# Antibody replacements against an HTH cro/C1-type domain-containing protein

Target, an HTH cro/C1-type domain-containing protein (residues unprefixed): MNLEKSFRIALATKGISKQDLADKMKCTGAYITQISKGGSMSVGKLQQVCKVIDYKVWEFIKLGEE

Starting antibody Fv (heavy chain H:, light chain L:, each numbered sequentially): VH: QVQLQESGPGLVKPSETLSLTCTVSGGSISLSSYYWGWIRQPPGKGLEWIGSIFNGETTNYNPSLKSRVTISVDTSKNQFSLKMNSMTAADTAVYYCARYSRFSPSSSILYTGLGLDYWGQGTLVTVSS VL: QSALTQPPSVSGAPGQRVAISCTGSSANIGARTRVHWYQQLPRTAPKLLIYGNSNRPSGVPDRFSGSQSGTSASLVITGLQPEDEADYFCQSIDVYKASTVFGTGTKVTVL

Folding the sequences together gives this model.
């Protein structure tokens, strides 16, 4: 599972900045940067990210696996 | 409102580096949450995406060009730029800069759909000795 | 191949209806991405004609309409006018390559 790649592809595909995501999720840009680089993240947070950017969790994970 | 204008040399020698700049007016690159792109069109042919950038943070490139392309932002001049190494005759094209649109389909979903809503007029780059 | 497939040309008489197909794959149109359309008049930059599958920007006549189904999209021009003679390109995103992908282009000829 390569979540760093999943984040890079998903944000680029949707035209969403890390700051946009941070604002919507009411968290810091630093936190978004941490998780986007493969930092630890709960399953619940992953589900929240995917809901906001309009991906199913399995679709999002698959972006990083190609 | 927002206007984009390409600038740079119209003639480049084979093996040299192309350097183009897109100047944005009527809006701020640093204050916006838009992606910015470079697209080219060989004479009489279709459109080919080169790459995109967001405020210097995220850069995506066409995989077939990635090894020789760099896109960058100069926020102080409100510009973004294209550098393409090792030019050949096959790189002769009109080069466009453009802005990706933003569309939010609901309050719960942040963003979808990236059309290119503003384009520069294009600049012809010819690769010839 | 990363391009979306379009017919090379379509034609119609003034007042007629023409349709332009845009065929992609599960990696782009079929991956819940949106399809956008551009009109390119001779010797000009492309202009956004349809965005987000079916939305018209301000100033685009309602005789232009777009739709998407499965891995394909369609642009329809009704009431064809001489000024509609142009090249038309569809565009989407390849979600695995994080790449903007354009269609191969369609020349519309008004007879």

All structures, and all judgments of stronger, weaker or unchanged binding, came from computation rather than measurement.

## 1. H:Y111A + L:T33H

H:Y111, in CDR-H3, rested against K14 and I16, while L:T33, in CDR-L1, grazed T13. The mutant was predicted to bind worse, so the starting design remained the current lead. No reliable complex emerged. Losing the aromatic contact was a plausible cause, though neither replacement was tested alone.

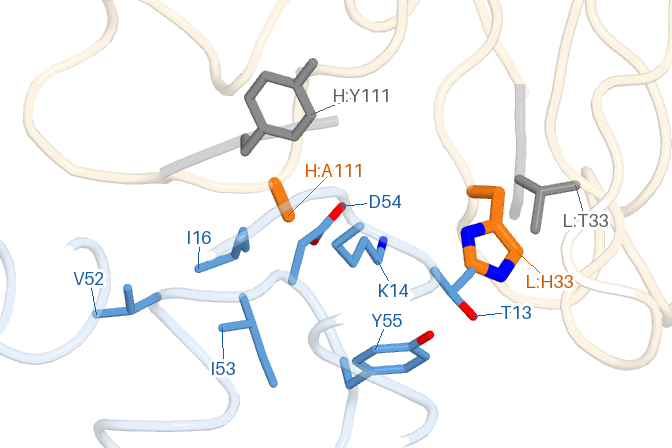
H:Y111A + L:T33H near T13, K14 and I16, with old side chains gray, new ones orange and target residues blue. Here and below, any dashes link polar atoms that lie close in one sampled model; the text follows the consensus of the predictions, so the two can differ.

## 2. H:Y100R

H:Y100, in CDR-H3, had no lasting contact with the target. With arginine there, the antibody was predicted to bind worse and could not be placed reliably. Contacts did not explain this, but the tyrosine may have supported the loop.

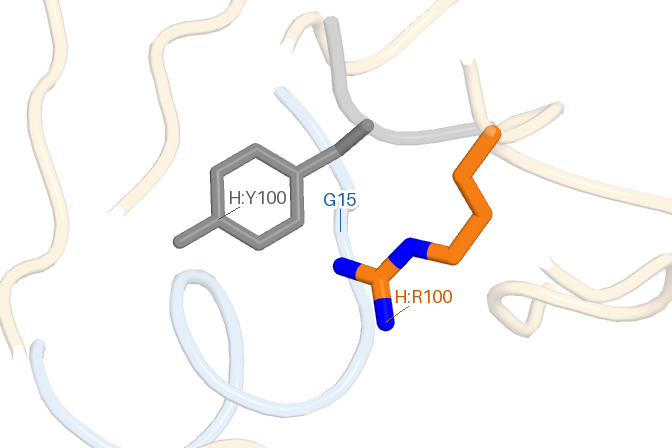
H:Y100R with target residue G15.

## 3. H:S33H + L:T33Q

H:S33, in CDR-H1, brushed D20, and L:T33 brushed T13. Predicted binding was about the same, and the current lead stayed. The histidine still only skimmed D20, while the glutamine hydrogen-bonded to Y55. H:T112 met D54 but L:V95 left T13, so gains and losses may have cancelled.

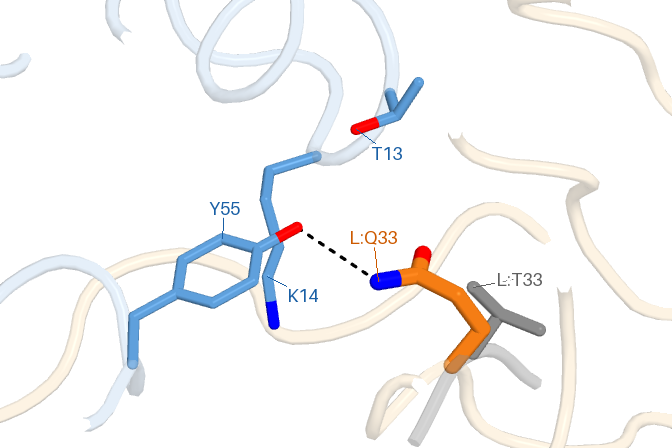
L:T33Q with T13, K14 and Y55.

## 4. H:L114G + L:V95R

H:L114, in CDR-H3, lay against K14 and G15, and L:V95, in CDR-L3, against T13 and L63. This mutant was predicted to bind better and became the current lead.

Despite the nearby positive charge of K14, L:R95 formed a salt bridge with E59, hydrogen-bonded to the D54 backbone, and held Y55 through packing and a backbone hydrogen bond. H:G114 made no stable contact, but H:G113 gained a main-chain hydrogen bond with K14. H:Y35 also reached A12, and L:Y96 hydrogen-bonded to E59. Arginine probably suited this acidic patch, although either replacement could have contributed.

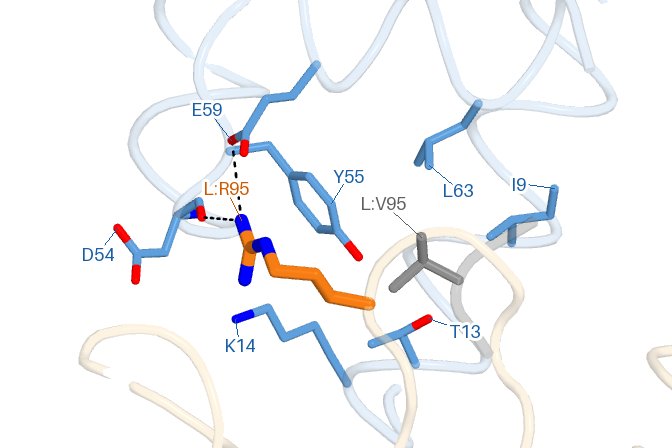
L:V95R among K14, D54, Y55 and E59.

## 5. H:G113W

H:G113, in CDR-H3, was hydrogen-bonded to K14, backbone to backbone. The tryptophan mutant was predicted to bind worse and gave no dependable structure. Such a close approach may have left no room for a bulky ring.

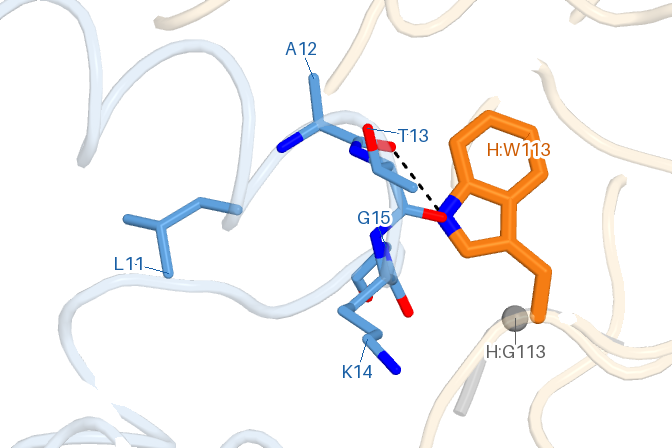
H:G113W beside T13, K14 and G15.

## 6. H:S33R + H:I109R

H:S33 now grazed S17, and H:I109, in CDR-H3, had no persistent partner. Predicted to bind better, the double mutant took over as the current lead. H:R33 lay along Q19 and formed salt bridges with D20 and D23, while H:R109 paired with D54. Charge complementarity was the likely benefit, with each arginine's share unresolved.

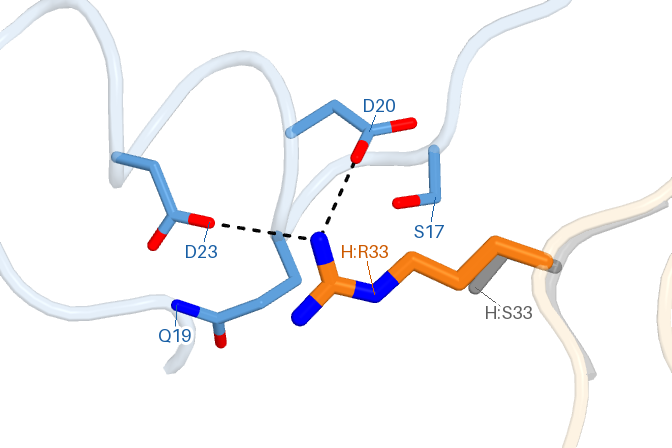
H:S33R with S17, Q19, D20 and D23.

## 7. L:Y96D

L:Y96, in CDR-L3, hydrogen-bonded to E59 and leaned against E59 and L63. The mutant was predicted to bind worse and was dropped. Aspartate lost these contacts and put a negative charge beside E59, probably adding repulsion.

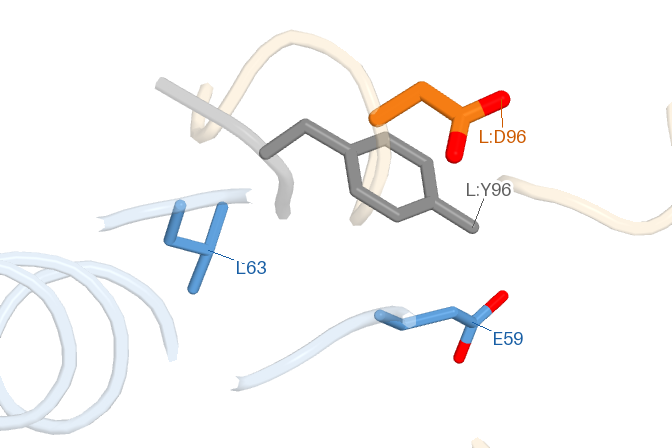
L:Y96D beside E59 and L63.

## 8. H:P105K

H:P105, in CDR-H3, made only glancing contact with K24. The mutant was predicted to bind about as well as the current lead and was not kept. Lysine found no steady partner, suggesting a peripheral position.

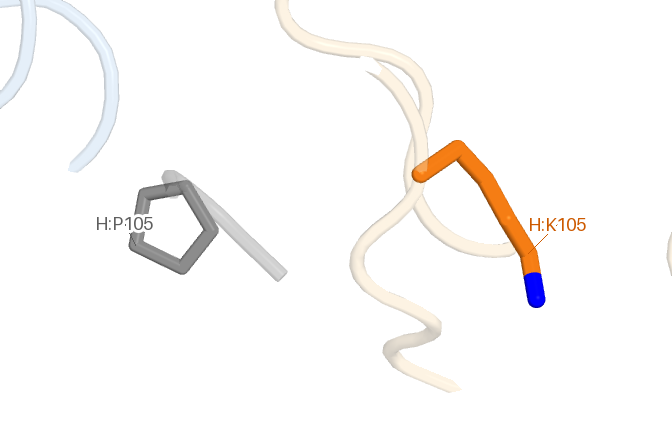
H:P105K, with the old binder overlaid on the new pose and no target residue near enough to draw.

## 9. L:I93Y

L:I93, in CDR-L3, sat against T13. With tyrosine, the antibody was predicted to bind far worse. The ring scarcely reached T13, and H:N60 lost a hydrogen bond to R8. The compact, branched isoleucine probably fitted a space that the ring could not.

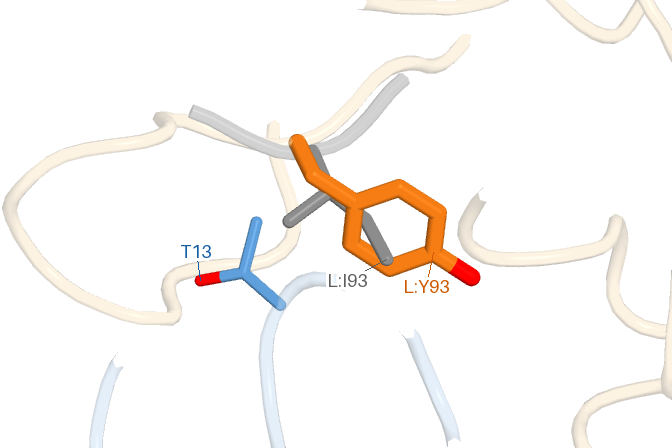
L:I93Y beside T13.

## 10. L:D94L

L:D94, also in CDR-L3, touched T13 only lightly. This mutant was predicted to bind far worse. Leucine kept the same faint contact, so the interface offered no explanation. The aspartate may have helped shape the loop.

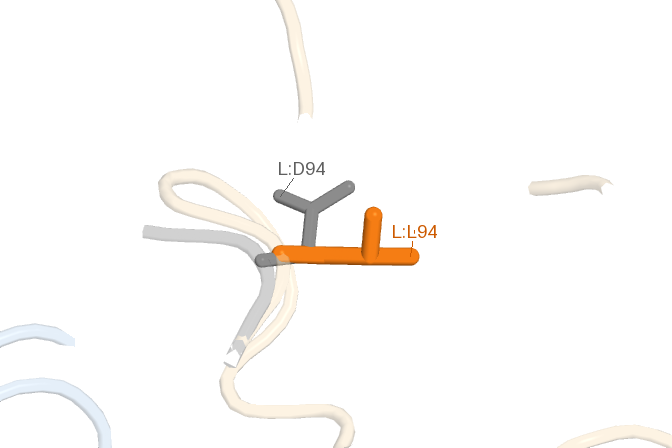
L:D94L, with no target residue near enough to draw.

## 11. H:G114P

H:G114, introduced in mutant 4, had no stable target contact. The proline mutant was predicted to bind better and became the current lead. Its ring settled against G15, while H:R109 lost its salt bridge with D54. Proline probably fitted the surface left open by the target's glycine, and may also have stiffened CDR-H3.

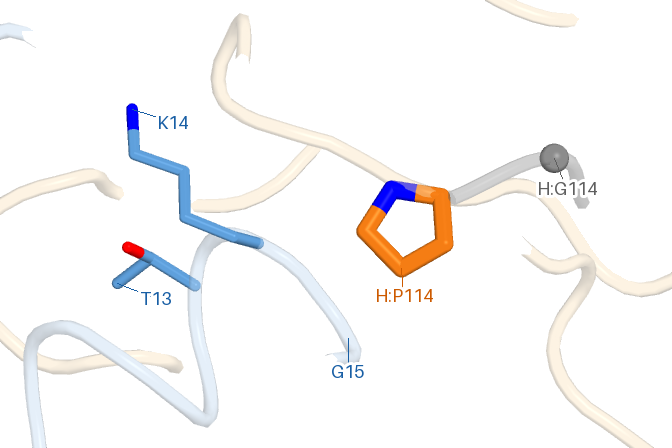
H:G114P with T13, K14 and G15.

## 12. H:R109L + L:R95V

H:R109 now lacked a steady partner, whereas L:R95 engaged D54, Y55 and E59. Replacing both gave a mutant predicted to bind far worse.

H:L109 merely skimmed K24, K51, V52 and D54, and L:V95 returned to T13 and L63. Among other shifts, L:R32 gained a salt bridge with E59, while H:T58 left R8 and H:F103 left I16. Losing the L:R95 network was the likelier cause, though it was not isolated.

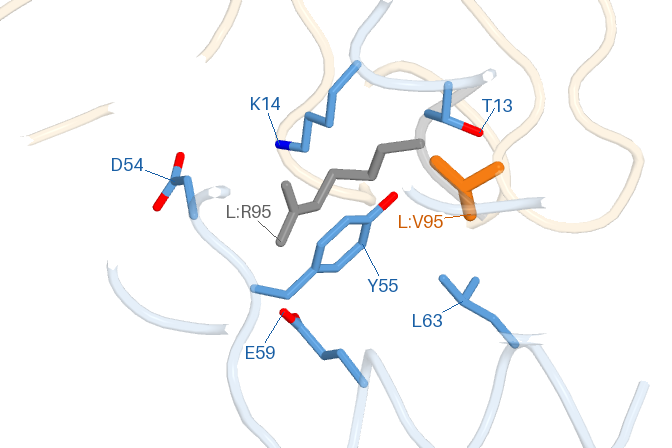
L:R95V among T13, D54, Y55, E59 and L63.

## 13. H:P105S + H:S108G

Neither CDR-H3 residue contacted the target consistently. Predicted binding was essentially unchanged, and the current lead stood. H:S105 brushed K24 and H:G108 brushed K51 and V52, apparently too lightly to matter.

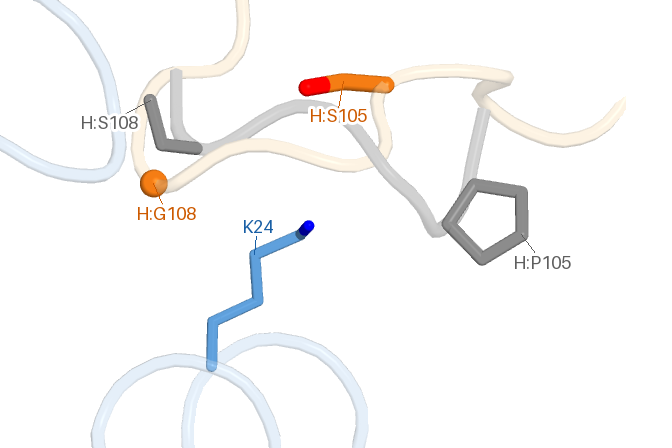
H:P105S + H:S108G with K24.

## 14. L:K97M + L:A98M

In CDR-L3, L:K97 grazed I9 and L:A98 nestled against it. The mutant was predicted to bind worse by a wide margin. No trustworthy complex was obtained, so crowding at the helix bearing I9 and loss of the lysine's charge both remained possible explanations.

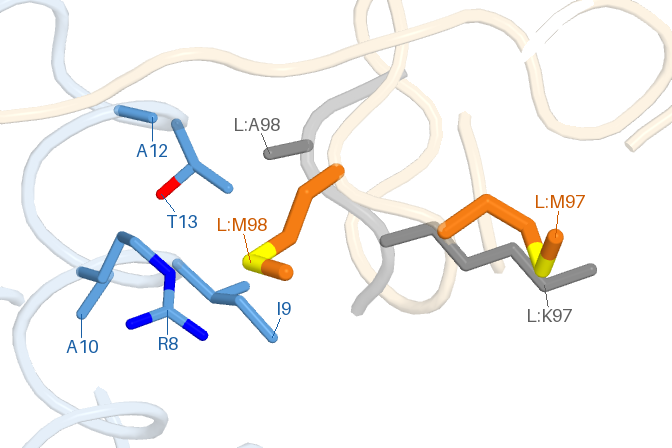
L:K97M + L:A98M overlaid on the earlier design's pose, near R8, I9, A12 and T13.

## 15. L:R32K + L:R95N

L:R32, in CDR-L1, lay against D54 and formed a salt bridge with it, while L:R95 held D54, Y55 and E59. The result was predicted to bind worse. Lysine made no lasting contact, and asparagine kept only the Y55 interactions, although L:A98 gained contact with T13. Arginine's reach and forked, charged tip probably mattered at one or both positions.

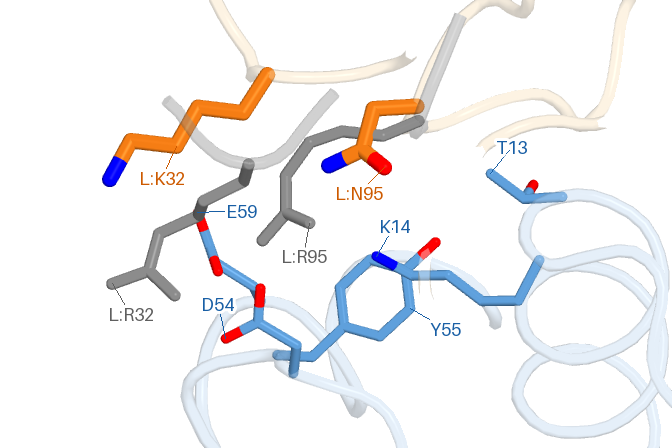
L:R32K + L:R95N with D54, Y55 and E59.

## 16. H:Y35F + L:A98I

H:Y35, in CDR-H1, covered A12, G15 and I16 and hydrogen-bonded to the I16 backbone, while L:A98 touched I9. This mutant was predicted to bind far worse. Phenylalanine, lacking the hydroxyl, retained only G15. Isoleucine contacted I9 and A12, H:R33 added packing against D20, and H:T58 left R8. The lost tyrosine contacts, the bulk of L:I98, or both may have been responsible.

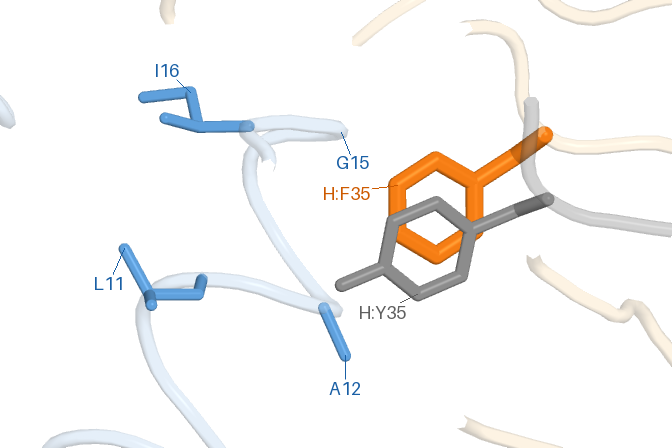
H:Y35F beside A12, G15 and I16.

## 17. H:Y35R

The same tyrosine, spanning A12, G15 and I16, was replaced alone. With arginine, the antibody was predicted to bind worse, leaving the current lead in place. The A12 contact and the hydrogen bond to I16 survived, but packing against G15 and I16 did not, suggesting that hydrogen bonding could not substitute for the flat ring.

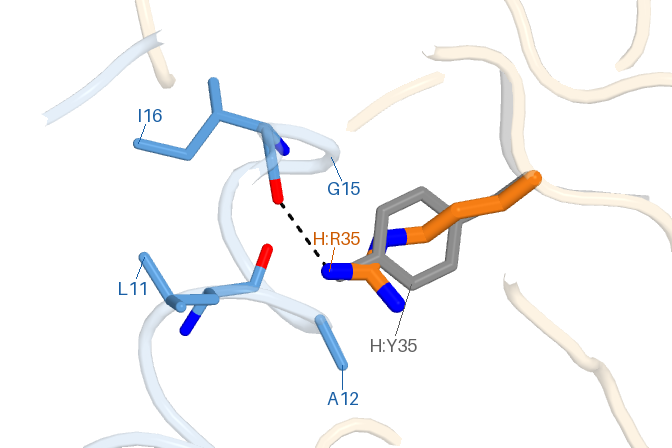
H:Y35R beside A12, G15 and I16.

## The final design and what the target favors

Mutant 11 was the best overall and was predicted to bind far better than the starting antibody. Its net replacements were H:S33R + H:I109R + H:L114P + L:V95R.

Final sequence: VH: QVQLQESGPGLVKPSETLSLTCTVSGGSISLSRYYWGWIRQPPGKGLEWIGSIFNGETTNYNPSLKSRVTISVDTSKNQFSLKMNSMTAADTAVYYCARYSRFSPSSSRLYTGPGLDYWGQGTLVTVSS VL: QSALTQPPSVSGAPGQRVAISCTGSSANIGARTRVHWYQQLPRTAPKLLIYGNSNRPSGVPDRFSGSQSGTSASLVITGLQPEDEADYFCQSIDRYKASTVFGTGTKVTVL

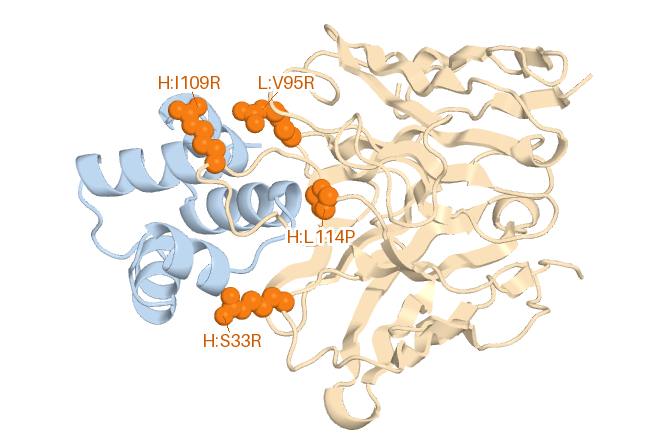
The final complex, with the target pale blue, the binder pale orange and side chains that differ from the start as orange spheres.

The predictions favored arginines facing the target's acidic patches: H:R33 at D20 and D23, H:R102 at D20, L:R32 at D54, and L:R95 at E59. H:R109 was carried along but ended without a steady contact.

Along the stretch from I9 to I16, they favored a close fit. This meant a hydroxyl-bearing ring at H:35, glycine at H:113 (whose backbone finally paired with T13), proline at H:114 against G15, a branched aliphatic side chain at L:93, and probably a small one at L:98. Tyrosine at L:96 suited E59 and L63.

The predictions argued against extra bulk at H:113, L:93 and probably L:98, negative charge beside E59, and removing the light-chain arginines at the interface. H:105 and H:108 tolerated the replacements tried, but H:Y100 and L:D94 did not, so scant target contact was no guarantee that a residue could be changed freely.